# A nanobody against YaaI from Salmonella typhimurium

The target was the UPF0412 protein YaaI, modelled with this sequence: NDHKILGVIAMPRNETNDLTLKIPVCRIVKRIQLTADHGDIELSGASVYFKTARSASQSLNVPSSIKEGQTTGWININSDNDNKRCVSKITFSGHTVNSSDMARLKVIGDD

The starting binder was a nanobody (VHH): EVQLVESGGGVVQPGGSLRLSCAASGFTSNRYFMYWYRQAAGIERELIASIGSSGKTYYADSVKGRFTISRDNSENTMYLQMNSLRAEDTGLYYCVKDYRINPGDREVDLVWGQGTLVTVSS

Predicted starting complex, target first:
Amino acid sequence: NDHKILGVIAMPRNETNDLTLKIPVCRIVKRIQLTADHGDIELSGASVYFKTARSASQSLNVPSSIKEGQTTGWININSDNDNKRCVSKITFSGHTVNSSDMARLKVIGDD
Amino acid sequence: EVQLVESGGGVVQPGGSLRLSCAASGFTSNRYFMYWYRQAAGIERELIASIGSSGKTYYADSVKGRFTISRDNSENTMYLQMNSLRAEDTGLYYCVKDYRINPGDREVDLVWGQGTLVTVSS
């Protein structure tokens, strides 16, 4: 069942780089949204990686802070109009604030 | 293998109440989070409430003050008390649980129930 949920990351409380959400079936994803649960999330960066190019990646314009319970606006993923590129993984760098737990970063995709 | 079974859905008039239950079976732990999602026709699944391992709760703005999530650790059961129901609360309600947090990349494996239907109509 495709629930448009690409996956969920448990954000550590200490700043951590390149936490990785793997996309097990390489997918054409046009844009993503992020939701924070059980804590606030501070992000220092995010990148999307494509199966069809060796070093191809795109930095994502993510907000620096997501409050518990908030969903971001849609964050666009550039497409290659000549060759549609499928997403193989998405990485996030950041950490949880204002929680004794690891906040859940939920990643929602739109194809 | 972990299974989640929702119950308590049904048809109710606006302003009415329902109580949903979610029973977890198989290998499971009270140390992980549990969630209620709902899906109305033509709309993406929406997180409406969750309860963490410490008992901390979260509610979407659309249900705050009307819905209450709770958990009975002795029976591995989660509940959603829904009061002051509105037509827009109609949908399929899913119980969801963290199954595992992968130690390297911190990706969370989720398990989903099959859903219980709530219909609010006069």

Residues are numbered sequentially along each chain, not by an antibody scheme. All structures were predicted, and each mutation's effect was judged by computation rather than measured.

The site had two main parts. Target V8, I9, A10, P12 and L19 to K22 formed a largely nonpolar surface with exposed backbone, along which the binder's CDR3 lay. Target D37, H38, E68, D101 and R104 formed a polar patch facing CDR1 and CDR2.

## CDR3 and the aromatic residues of CDR1

The first design, D98E+D105G+E107P, underperformed the start in silico. Binder E98 kept the salt bridge to target R104, but G105 gave up the packing on target T20 and the salt bridge to K22. P107 lost the packing on target L21 and the hydrogen bond to the K22 backbone. A loosened hold on this strand was a plausible cause, although no mutation was isolated.

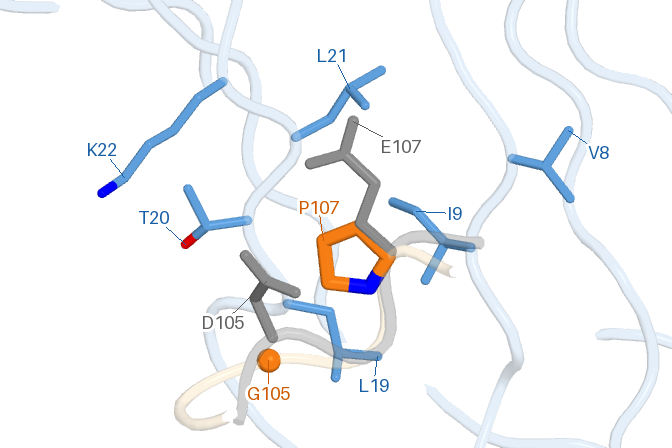
E107P and D105G near target V8, I9 and L19 to K22, with old side chains gray, new ones orange and target residues blue. The close-ups each come from a single predicted structure, whose polar contacts are dashed; a bond that most other predictions lack is treated as absent in the text.

With F33N+L110I, predicted affinity decreased sharply. Binder F33 had rested against target H38, D101 and R104, and binder L110 against target V8, but the mutant could not be placed reliably. A small, polar asparagine would poorly replace the broad ring, though the changed branching at position 110 may also have mattered.

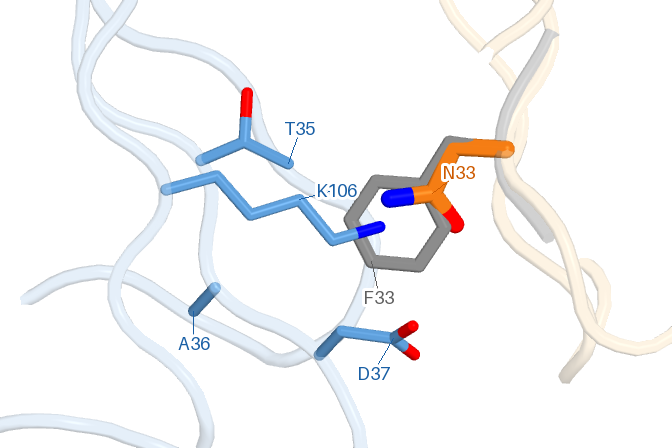
F33N, with target T35, A36, D37 and K106.

I101S left predicted affinity about the same and was not kept. Binder I101 had touched target A10, whereas serine found no lasting partner, which suggested that this nonpolar contact was dispensable.

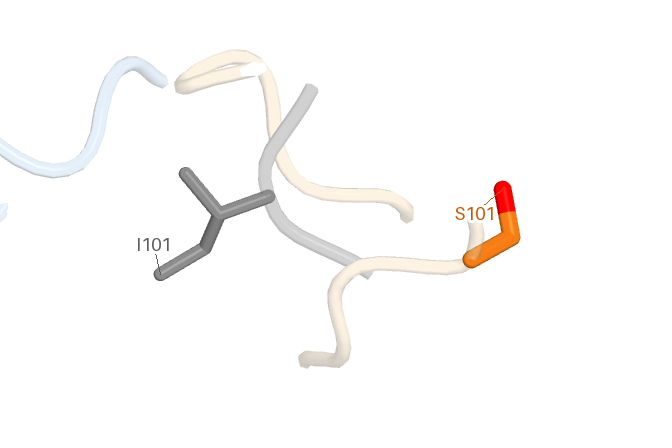
Close-up of I101S in the binder.

F33Q+D98Y+V108F was computed to be highly unfavorable, and no dependable binding mode emerged. It removed the binder's F33 ring and the charge that paired with target R104. It also enlarged binder V108, which had fitted against target V8, I9 and A10 while pairing with the V8 backbone. Any of these could have been responsible.

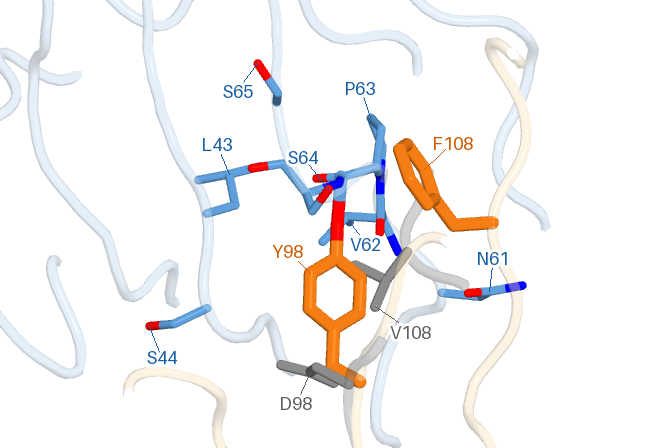
D98Y and V108F, with target L43, S44 and N61 to S65.

Y35L+I51Q was expected to be a far weaker binder than the start. Binder Y35 had only grazed target D37 and R104, and binder I51 target H38, so direct contacts did not explain the result or the mutant's uncertain placement. These residues may instead have supported the nanobody's own structure.

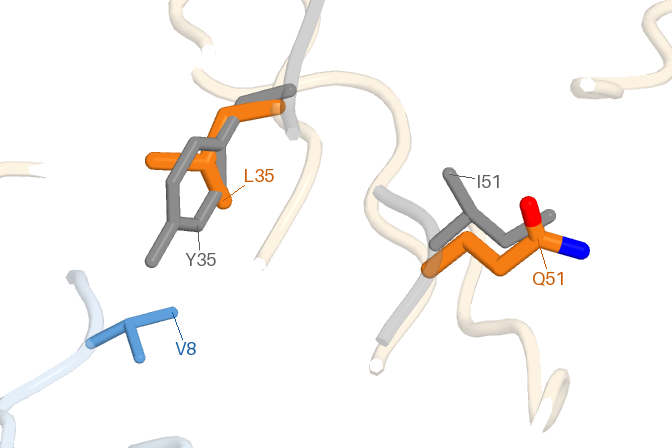
Y35L and I51Q, with target V8.

## The tip of CDR3 and the target strands

Y58F+I101P+E107L probably decreased predicted affinity. In CDR2, F58 still lay against target G69 but no longer against E68, while binder P101 lost touch with target A10. Unlike glutamate, leucine at 107 had no side-chain group to hydrogen-bond to the target K22 backbone, and it only brushed L21.

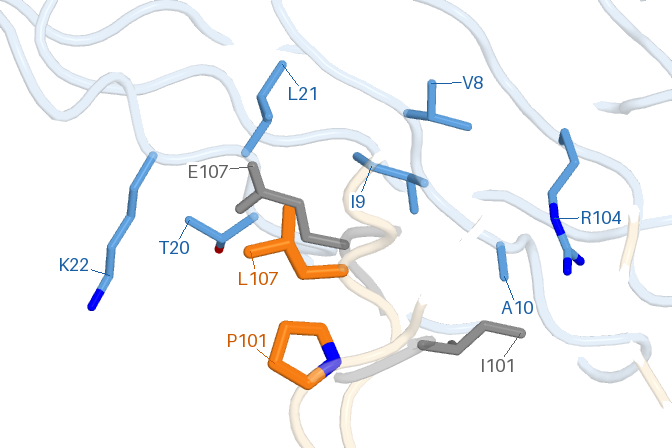
E107L and I101P, with target V8 to A10, T20 to K22 and R104.

R106Y outperformed the start in silico and became the best design so far. Arginine had paired its backbone with that of target A10 and leaned on L19. Tyrosine preserved both contacts and also reached target P12 and M102. Its ring probably suited this cluster of proline, leucine and methionine better than a flexible, charged chain did.

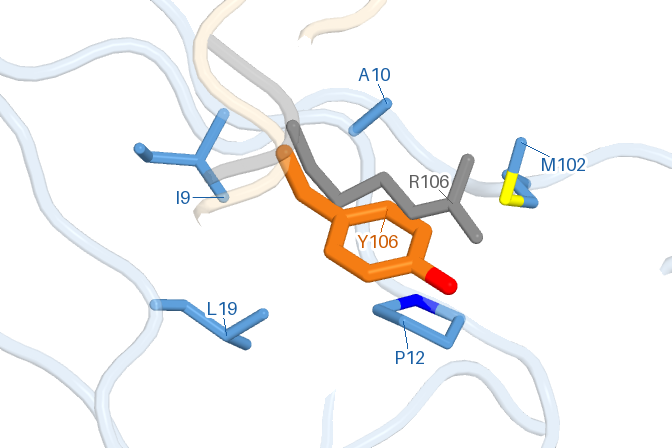
R106Y among target I9, A10, P12, L19 and M102.

## CDR2 and target H38

Applied to that design, K56R+Y106G was computed to be roughly neutral and was not adopted. Binder R56 retained lysine's salt bridge to target E68, and added packing on H38 and hydrogen bonds to H38 and the N98 backbone. Binder G106 kept the backbone bond to target A10 but lost all of the ring's packing. A gain in CDR2 may have offset a loss in CDR3.

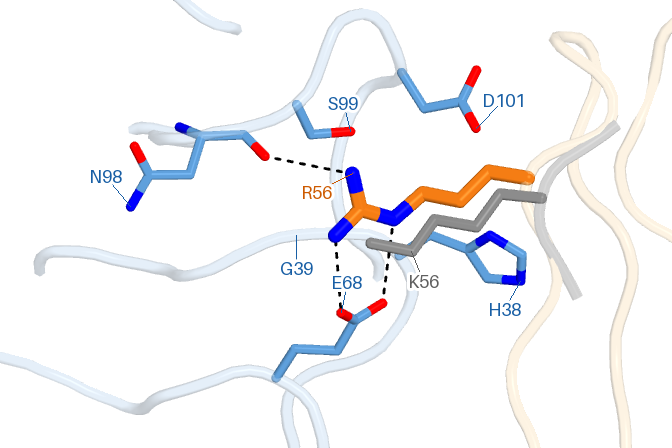
K56R, with target H38, E68, N98 and S99.

With G52S+K56R+Y106G, the modelled interface deteriorated relative to the R106Y design. Serine pressed on target H38, which glycine had hardly reached, but binder S54 lost its hydrogen bonding to target D101. Only G52S distinguished this design from the preceding one, so serine appeared costly in this background, perhaps by disturbing the CDR2 turn.

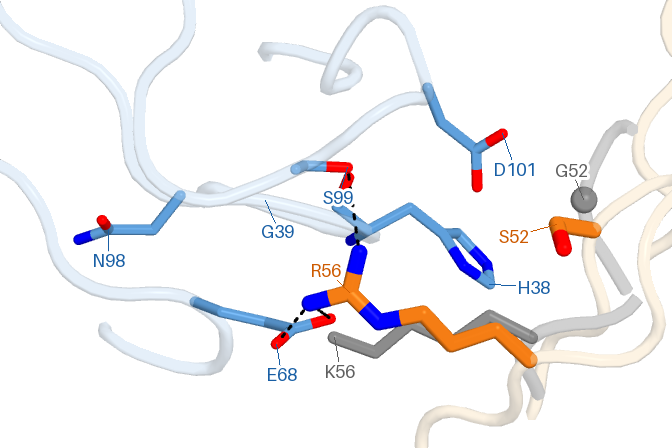
K56R and G52S, with target H38, E68, S99 and D101.

## The edges near target K22 and D101

D105W was computed to be unfavorable. Binder D105 had packed against target T20, paired with its backbone and formed a salt bridge to K22. Tryptophan made no stable contact, and binder E107 also lost its bond to the target K22 backbone. The bulky ring probably unsettled this stretch of CDR3.

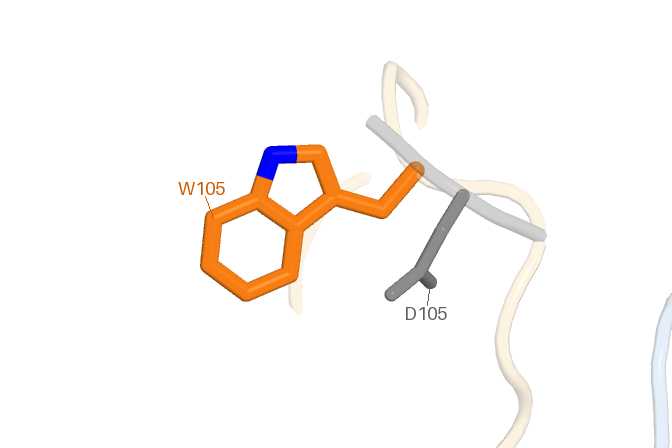
Close-up of D105W in the binder.

S54H+I101W+E107Q made little difference to predicted affinity and was set aside. Binder H54 still hydrogen-bonded to target D101, while binder W101 found no steady partner. Q107 lost the salt bridge that glutamate made to target K22 in this background, yet kept the bond to its backbone and the packing on L21. Those contacts seemed to matter more than charge.

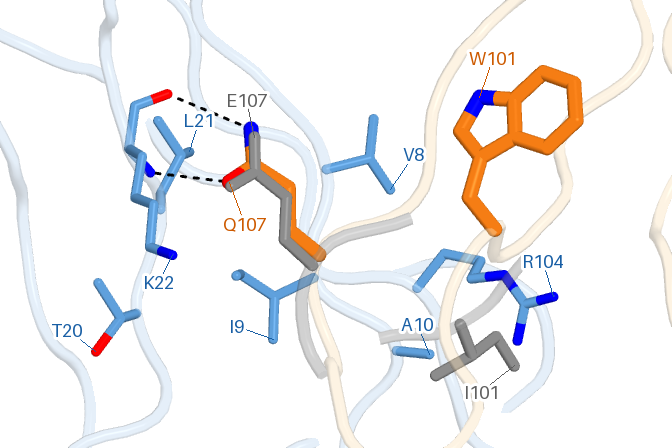
E107Q and I101W, with target V8 to A10, T20 to K22 and R104.

S50K+S54H+E107W underperformed by a wide margin in silico, leaving the nanobody's position unresolved. Binder S50 had hydrogen-bonded to target D37 and H38, where lysine may have been too long, and tryptophan may have been too large beside target L21 and K22. S54H, tolerated in the preceding design, was a less likely cause.

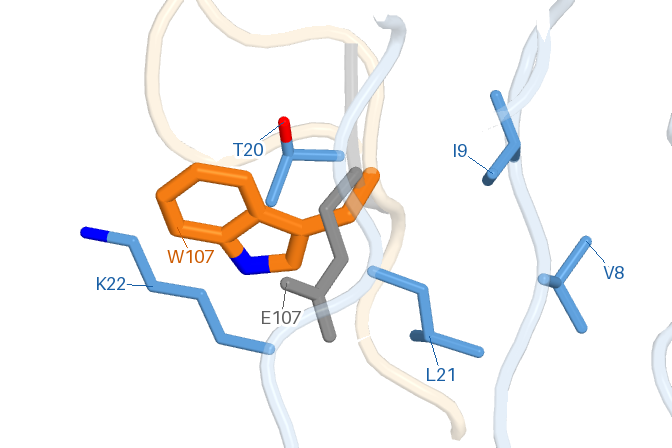
E107W, with target V8, I9, T20, L21 and K22.

## CDR2 beside target E68

K56R+D105T increased predicted affinity, and both mutations joined R106Y in the best design so far. Binder R56 kept the salt bridge to target E68 and added contacts with H38, S99 and the N98 backbone, as suits a broad group rich in hydrogen-bond donors. Binder T105 held the packing and backbone bond with target T20 without the K22 salt bridge. Arginine seemed the likelier source of the gain, but neither mutation was tested alone.

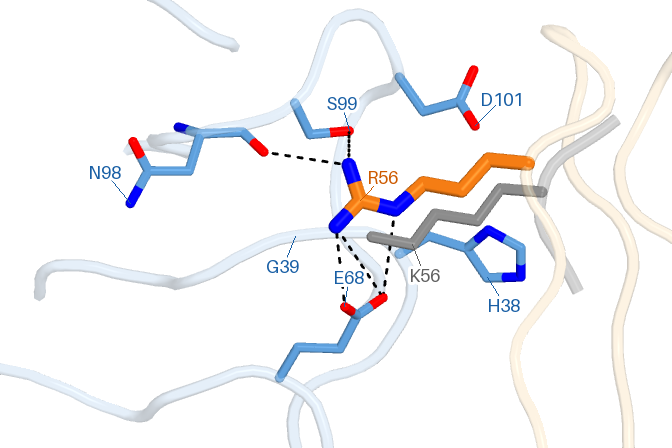
K56R among target H38, G39, E68, N98, S99 and D101.

Adding G52S+Y58F+I101P improved the modelled interface slightly, and the mutations were kept. Binder S52 lay against target H38 and now hydrogen-bonded to D101. The ring at binder position 58 shifted from target D37 and H38 toward E68 while staying on G69. Binder P101 gave up target A10, and binder T105 lost its backbone bond to target T20. Each mutation had appeared in a design that ranked, or probably ranked, lower, so their effects apparently depended on the surrounding sequence.

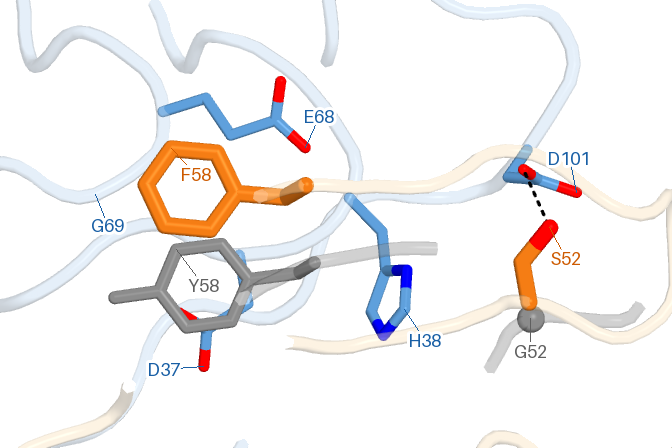
Y58F and G52S, with target D37, H38, E68, G69 and D101.

## The whole interface

This last design, G52S+K56R+Y58F+I101P+D105T+R106Y, was the best overall. It far outperformed the start in silico, with a moderately confident predicted interface.

Its sequence was: EVQLVESGGGVVQPGGSLRLSCAASGFTSNRYFMYWYRQAAGIERELIASISSSGRTFYADSVKGRFTISRDNSENTMYLQMNSLRAEDTGLYYCVKDYRPNPGTYEVDLVWGQGTLVTVSS

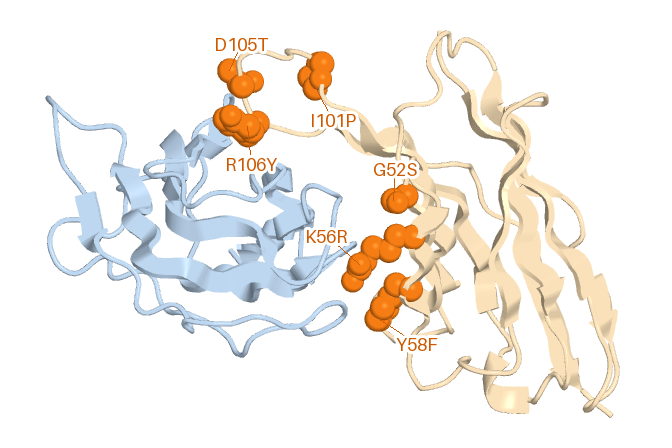
The final complex, with the target pale blue, the binder pale orange and side chains that differ from the start as orange spheres.

Along the target strands, the predictions favored a CDR3 whose positions 106 and 108 paired with the backbone of target A10 and V8. They preferred tyrosine at binder 106 against target P12, L19 and M102, with compact valine retained at 108. Glutamate or glutamine at binder 107 served to hold the target K22 backbone.

At the polar patch, the favored designs kept aromatic binder residues at 33, 35 and 58, an acid at 98 facing target R104, and a small serine at 50. Arginine at binder 56 bridged target H38, E68 and N98. Binder position 101 was permissive, and serine at 52 depended on context.

The predictions disfavored tryptophan at binder 105. On the less direct evidence of combined mutations, they also argued against proline or large nonpolar residues at 107, loss of the CDR1 rings, and added bulk at 50, 98 or 108.